The starting design is a 75-residue minibinder that lays its first strand alongside a strand of a Corynebacterium protein-tyrosine-phosphatase and rests its second helix against a neighboring helix of that target.

Target sequence: MTVDLYQARIPFQRDGVRFDHTMITHIQAGLHLGGCRAAGLLPIPAHIDHIVRLTAADFYDTQSAPQLLSNTVLDVLDTTTQDLKALWPVAEHIATTIPESENVLIHCQMGINRSAALMTRVLMLRNDCTADEAIALLRDRRSPFVLFNEHFVEQLRAL

Starting binder sequence: MKLRILVIFRRGNKAFALARDDDGKVKIYAFNYDESSRLRLDKAEPIPFSEVAGYLSESEVRLIEILMEYFEKRP

Folding the sequences together gives this model.
């Protein structure tokens, strides 16, 4: 039995706000933004060619995904002091080197702050748009709560 | 020896990775996939950075270089 991660939802509540979004959202050609569920390793969808994990813990089974062309791990914290400088070279690589015909999954735990920050920079580069325009797109496609971490928004706006 | 993969790029039945070993050292490794398309982690061979350019794109080599510096500064 295969779970469709684009339909499966992540029930989560933080600071009195309920988040109810799919585990993975297709953002635009070649770009997928995701979270993960609380337990166990998720299978990587067969169409994903590249995965970027922004958490210390494993949430996707990269060893059982022979289609993967790359896997990048950056342990990033969702805090008001976390520096995002290491993400920008990864965003440049995705935006300029990986063709739109290859599918990239960028994920963290919820797919709302950390992975959304990296995705925002990728969108800024691919679409030649501002941080605010890319954030608005993500909020429309995934959740109005995307990038509620204002410290991350400030760092994106400074690019 | 246990390797913690930080970045890995697949090229056919081979893969090239930036990884951290049990001593916390960050190096570049070459791997082969077995017949079941799983990495042979027990057969990993460290390779010099100069050899990587022959296998990966310029952008992939640059990313490894940048991330190597980043991870060498983190305990």
């Amino acid at each position: 039995m295969t779970v469709d991660l684009y339909q499966a939802r992540i029930p989560f509540q933080r600071d009195g706000v309920r988040f109810d979004h799919t585990m993975i959202t297709h953002i635009q050609a070649g770009l997928h933004l995701g979270g993960c569920r609380a337990a166990g390793l998720l299978p990587i969808p067969a169409h994903i060619d590249h995965i970027v994990r922004l958490t210390a813990a494993d949430f996707y089974d990269t060893q059982s995904a022979p289609q993967l062309l790359s896997n990048t791990v950056l342990d990033v914290l969702d805090t008001t002091t976390q520096d995002l400088k290491a993400l920008w070279p990864v965003a440049e690589h995705i935006a300029t080197t990986i063709p739109e015909s290859e599918n990239v999954l960028i994920h963290c735990q919820m797919g709302i702050n950390r992975s959304a920050a990296l995705m925002t920079r990728v969108l800024m580069l691919r679409n030649d748009c501002t941080a605010d325009e890319a954030i608005a797109l993500l909020r429309d496609r995934r959740s109005p709560f995307v990038l509620f971490n204002e410290h991350f928004v400030e760092q994106l706006r400074a690019l | 020896m246990k390797l913690r993969i930080l970045v890995i790029f697949r090229r056919g039945n081979k893969a090239f990775a930036l990884a951290r070993d049990d001593d916390g050292k960050v190096k570049i490794y070459a791997f082969n996939y077995d017949e079941s398309s799983r990495l042979r982690l027990d057969k990993a061979e460290p390779i010099p950075f100069s050899e990587v350019a022959g296998y990966l794109s310029e952008s992939e080599v640059r990313l490894i270089e940048i991330l190597m510096e980043y991870f060498e500064k983190r305990p």

All structures and mutation effects here are inferred from computed models of the interface, not measured. Binder residues Leu6, Ile8 and Arg10 pair through backbone hydrogen bonds with target Val73, Asn71 and Leu69. Along the binder helix, Ser59 hydrogen-bonds to target His93 and Thr97, while Leu63, Ile66, Tyr70 and Phe71 cover a largely nonpolar patch. Below, residues belong to the binder unless marked as the target's, and each mutant is compared with the parent sequence, the best design so far.

With p.Arg10Val, p.Arg38Thr and p.Leu39His together, computed binding goes down sharply. In the parent, Arg10 lies against target Leu69 and hydrogen-bonds to the backbone of target Pro66, while Arg38 bonds to target Ser64. Losing these long hydrogen-bond donors may matter, but the mutant cannot be placed reliably and the three effects cannot be separated.

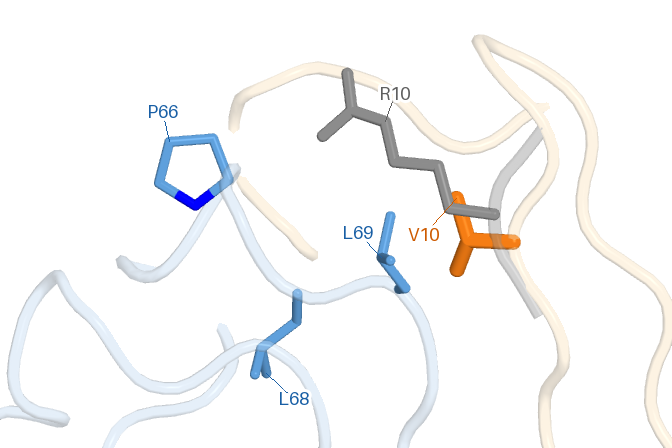
The p.Arg10Val site, with the old side chain gray, the new one orange, and target Pro66, Leu68 and Leu69 blue. Dashes in these pictures mark polar contacts in a single prediction; the text follows the consensus of the predictions, so the two can differ.

The single mutation p.Phe9His is disfavored by the calculation. Phe9 rests on target Ser70 in the paired strands. The smaller, more polar imidazole may pack less well, although no dependable model of the complex shows this.

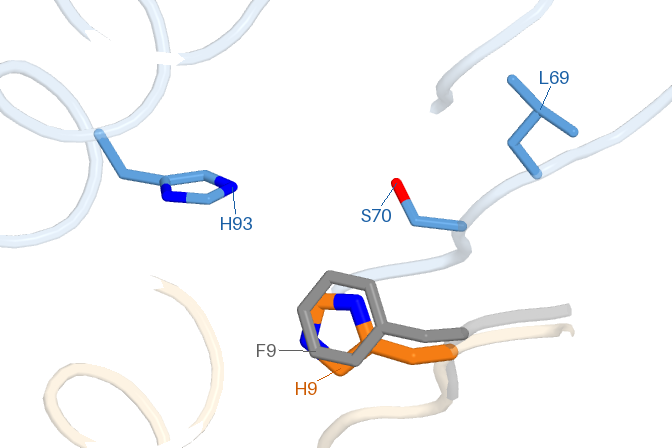
The p.Phe9His site with target Leu69, Ser70 and His93.

In the second helix, p.Leu67Phe comes out far behind in the prediction. Leu67 only grazes target Leu74 and Ala86, and the mutant's placement is uncertain. Such light contacts do not explain the result; perhaps there is no room for a rigid ring.

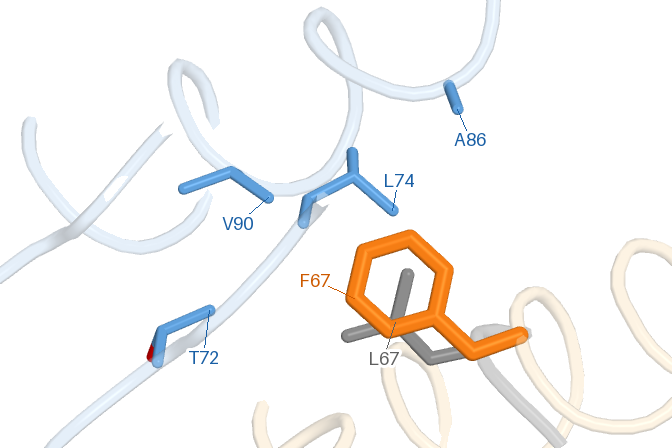
The p.Leu67Phe site with target Thr72, Leu74, Ala86 and Val90.

The pair p.Ile5Phe and p.Arg10Val is computed to be strongly unfavorable, and no well-defined complex emerges. Ile5 merely brushes target Val73, whereas Arg10 engages target Pro66 and Leu69. A second setback involving valine casts suspicion on position 10 without isolating it.

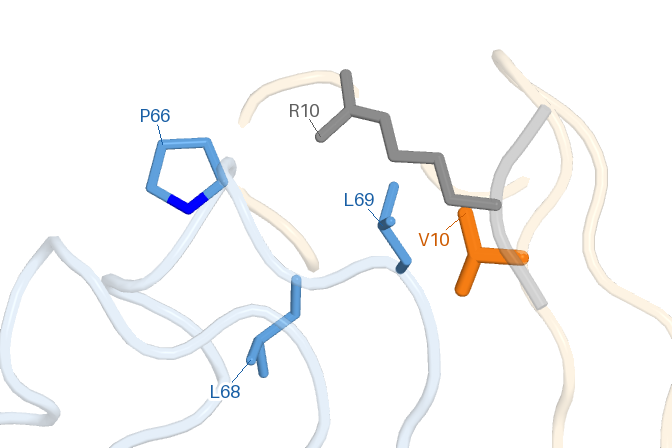
The p.Arg10Val site with target Pro66, Leu68 and Leu69.

With p.Leu6Tyr, computed binding goes up. Tyrosine keeps the backbone bond to target Val73 and adds packing against target Leu74. Elsewhere, Arg4 gains a salt bridge to target Asp75, and Ile8 stops packing against target Asn71. The larger side chain plausibly covers more surface while preserving the strand pairing, and this mutant becomes the parent sequence.

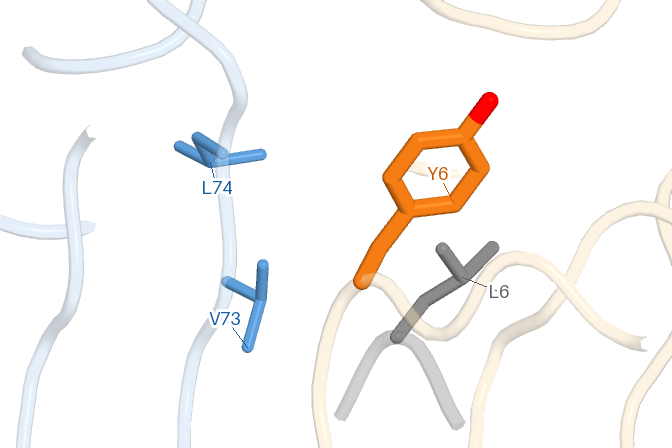
The p.Leu6Tyr site with target Val73 and Leu74.

Combining p.Arg38Leu, p.Glu60Thr and p.Leu67Phe is heavily disfavored by the calculation, leaving no trustworthy arrangement. Leucine cannot replace Arg38's hydrogen bond to target Ser64 or the salt bridge it now makes with target Asp61, while Glu60 scarcely meets target His93. The phenylalanine, already costly alone, could be enough to explain the drop.

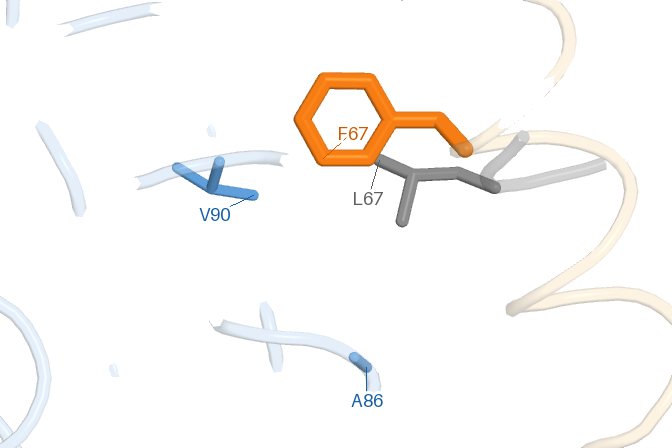
The p.Leu67Phe site with target Ala86 and Val90, the mutant superimposed on the parent's pose.

The conservative p.Ser59Thr comes out behind in the prediction. Threonine still touches target Thr97 but loses serine's hydrogen bonds to both that residue and target His93. Its extra methyl group probably keeps the hydroxyl from pointing where it is needed.

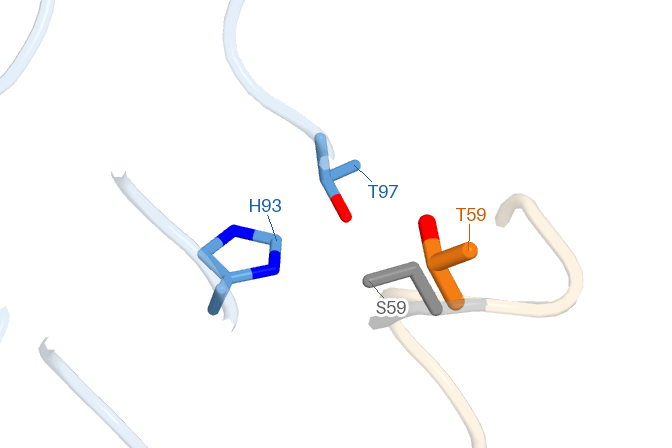
The p.Ser59Thr site with target His93 and Thr97.

Together, p.Ile8Phe and p.Arg38Ile are computed to be favorable. Phe8 retains the backbone bond to target Asn71 and spreads across target Leu68, Ser70 and Asn71, and Tyr70 gains contact with target Leu74. Ile38 gives up the polar links to target Asp61 and Ser64 and only skims target Gln63. The added packing seems to outweigh that loss, though neither mutation is tested alone. Both are carried forward.

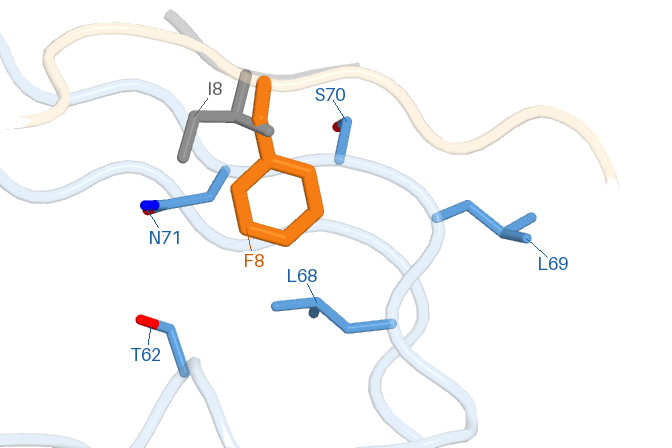
The p.Ile8Phe site with target Thr62, Leu68, Leu69, Ser70 and Asn71.

The mutant bearing p.Val7Gln, p.Ser37Gly and p.Ile66Leu comes out ahead in the prediction. Where valine hardly reached the target strand, Gln7 lies against target Thr72 and hydrogen-bonds to it, as suits an amide beside a polar residue. Gly37 loosens the loop's contact with target Pro66, and Leu66 sits on target Pro89 as isoleucine did. The new bond is a plausible but unproven cause, and all three mutations join the parent sequence.

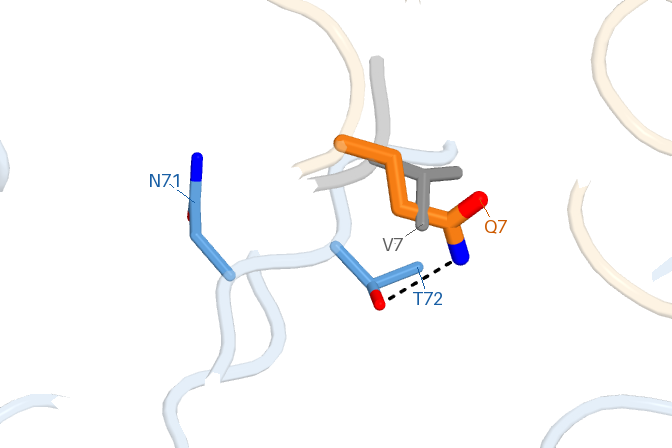
The p.Val7Gln site with target Asn71 and Thr72.

After p.Ile38Val and p.Leu63Phe, computed binding goes down steeply. Position 38 stays marginal, but Phe63 keeps only target Val90 and His93, losing target Pro89. Ser59 also loses its bond to target His93, and Phe9 and Leu39 no longer pack against target Ser70 and Gln63, respectively. Such scattered losses suggest that the bulky ring shifts the whole binder.

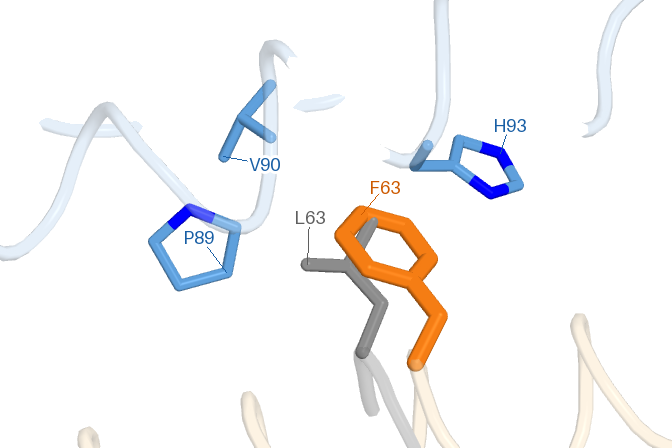
The p.Leu63Phe site with target Pro89, Val90 and His93.

The loop mutation p.Gly37Leu is computed to be unfavorable. Glycine lightly touches target residues Gln63 through Pro66, whereas leucine finds no lasting partner. Tyr6 and Phe71 gain contact with target Val73 and Gln7 bonds to the backbone of target Asn71, but Leu63 leaves target Pro89 and Phe71 leaves target Leu74. A less flexible loop may be reseating the interface.

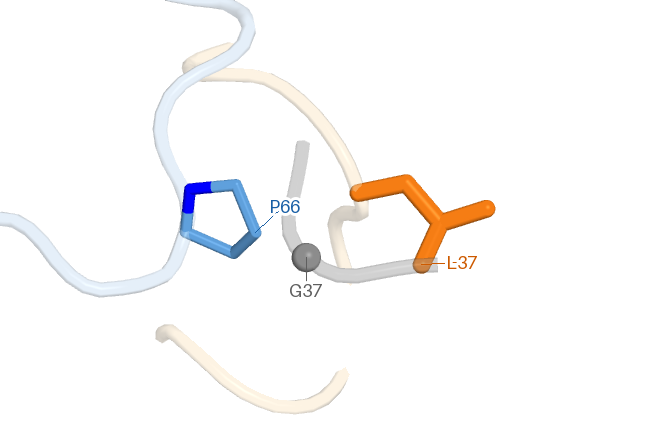
The p.Gly37Leu site with target Pro66.

Introducing p.Phe8Arg, p.Leu39His and p.Tyr70Phe puts the mutant far behind in the prediction. Arg8 adds hydrogen bonds to target Asn71 and the backbone of target Thr62, but gives up packing against target Leu68 and Ser70. His39 still touches target Gln63 without Leu39's backbone bond to it, and Leu41 loses that partner. Phe70 preserves tyrosine's packing, and Tyr6 gains contact with target Val73. The new contacts apparently fail to repay the lost ring and the loosened loop.

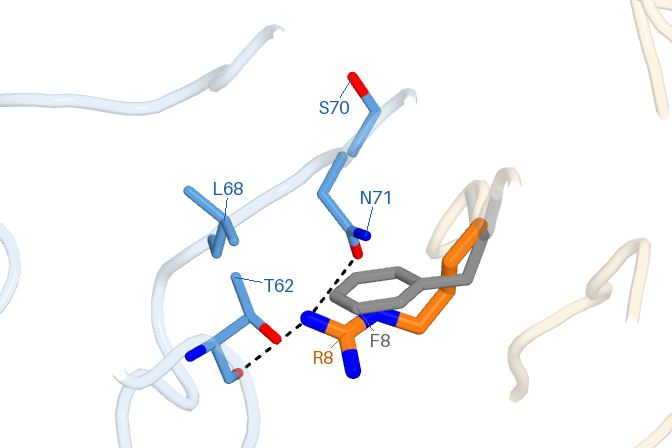
The p.Phe8Arg site with target Thr62, Leu68, Ser70 and Asn71.

Paired instead with p.Glu60Asp, p.Phe8Arg is strongly disfavored by the calculation, and the binder has no reliable placement. Since Glu60 makes only glancing contact with target His93, losing the Phe8 ring is the likelier cause, although aspartate may also weaken the helix.

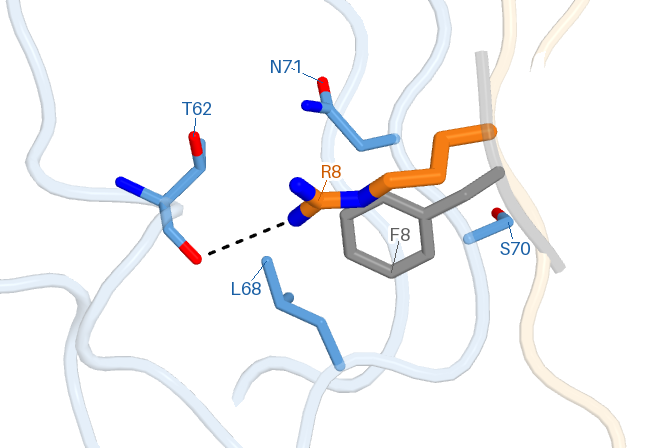
The p.Phe8Arg site with target Thr62, Leu68, Ser70 and Asn71.

With p.Tyr6His, p.Ile38Glu and p.Phe71Met, computed binding goes down a long way. In the parent, Tyr6 pairs with target Val73, Ile38 skirts target Gln63 and Ser64, and Phe71 covers target Leu74. The mutant shrinks two aromatic side chains and may bring a negative charge near target Asp61, but its structure is too uncertain to assign blame.

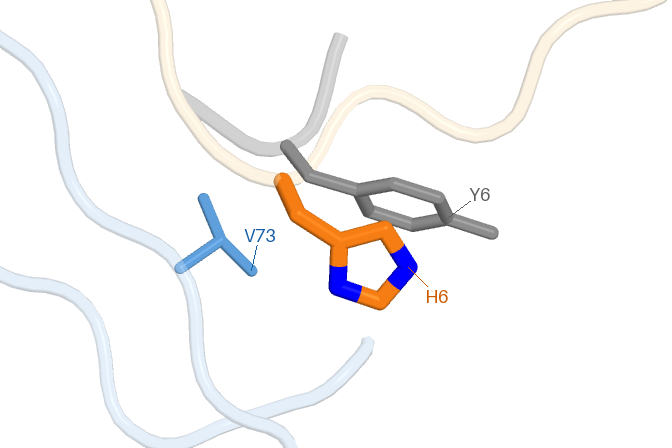
The p.Tyr6His site with target Val73.

The helix mutations p.Ser59Leu and p.Phe71Ile are computed to be highly unfavorable, with no convincing complex. Leucine lacks the hydroxyl that bonds to target His93 and Thr97, and isoleucine replaces the ring on target Leu74. Either could contribute, though the earlier threonine result also suggests that position 59 tolerates little added bulk.

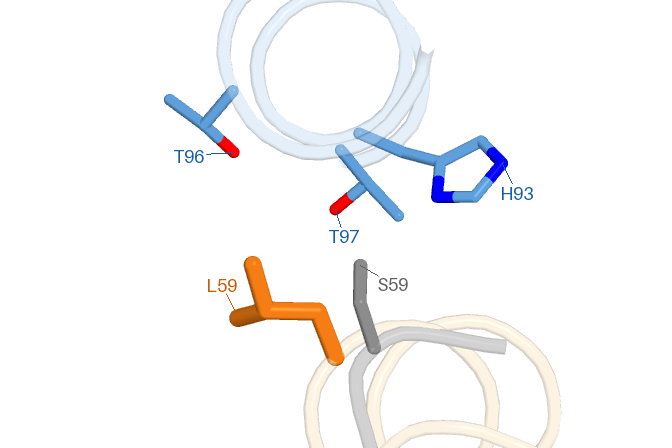
The p.Ser59Leu site with target His93, Thr96 and Thr97.

On its own, p.Gln7Glu comes out far behind in the prediction. Glutamate nearly matches the shape of the glutamine that bonds to target Thr72, but it is charged and its side chain cannot donate a hydrogen bond. The missing donor or the cost of burying a charge may be responsible; the mutant's own contacts remain unresolved.

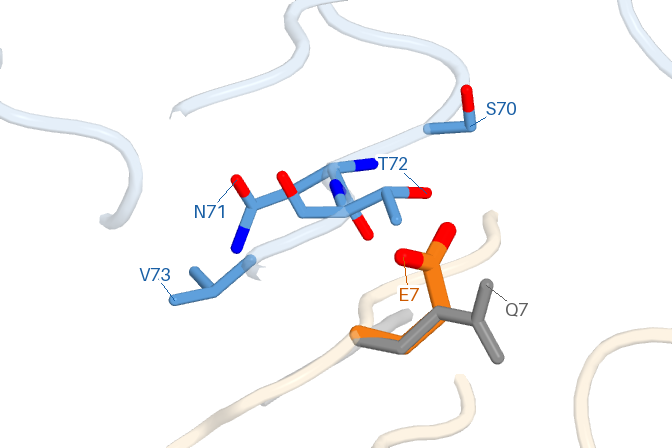
The p.Gln7Glu site with target Ser70, Asn71, Thr72 and Val73, the mutant superimposed on the parent's pose.

The mutation p.Phe71His is favored by the calculation and is kept. Histidine trades packing against target Leu74 for a hydrogen bond to the backbone of target Val73, a residue that Tyr6 now also leans on. A polar ring seems to suit this spot because a target backbone group lies within reach.

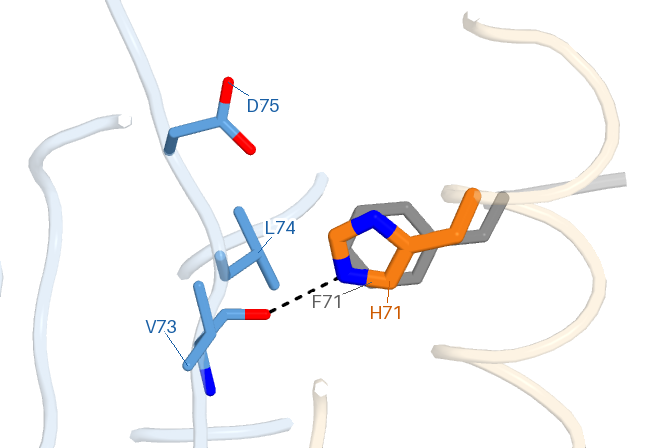
The p.Phe71His site with target Val73, Leu74 and Asp75.

The best design therefore carries p.Leu6Tyr, p.Val7Gln, p.Ile8Phe, p.Ser37Gly, p.Arg38Ile, p.Ile66Leu and p.Phe71His. It comes out far ahead of the starting design in the prediction, with a confidently modelled interface.

Final binder sequence: MKLRIYQFFRRGNKAFALARDDDGKVKIYAFNYDESGILRLDKAEPIPFSEVAGYLSESEVRLIELLMEYHEKRP

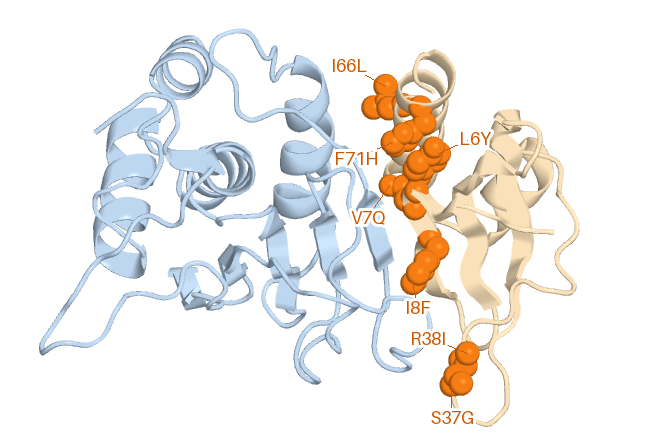
The whole final complex, with the target pale blue, the binder pale orange and side chains that differ from the start as orange spheres.

Against this target, the predictions favor a strand paired through positions 6, 8 and 10, with aromatic rings at 6, 8 and 9, a neutral amide at 7 facing target Thr72, and probably arginine at 10. In the loop they prefer glycine to leucine at 37 and can do without the salt bridge at 38, while Leu39 and Leu41 hold target Gln63.

Along the helix, they favor serine's small hydroxyl at 59, leucines at 63, 66 and 67 and tyrosine at 70 over the nonpolar patch, and histidine at 71 to reach the target backbone. They disfavor glutamate at 7, histidine at 9, extra bulk at 59 and phenylalanine at 67. Arginine at 8 and phenylalanine at 63 also look best avoided, though that evidence comes only from combined mutations.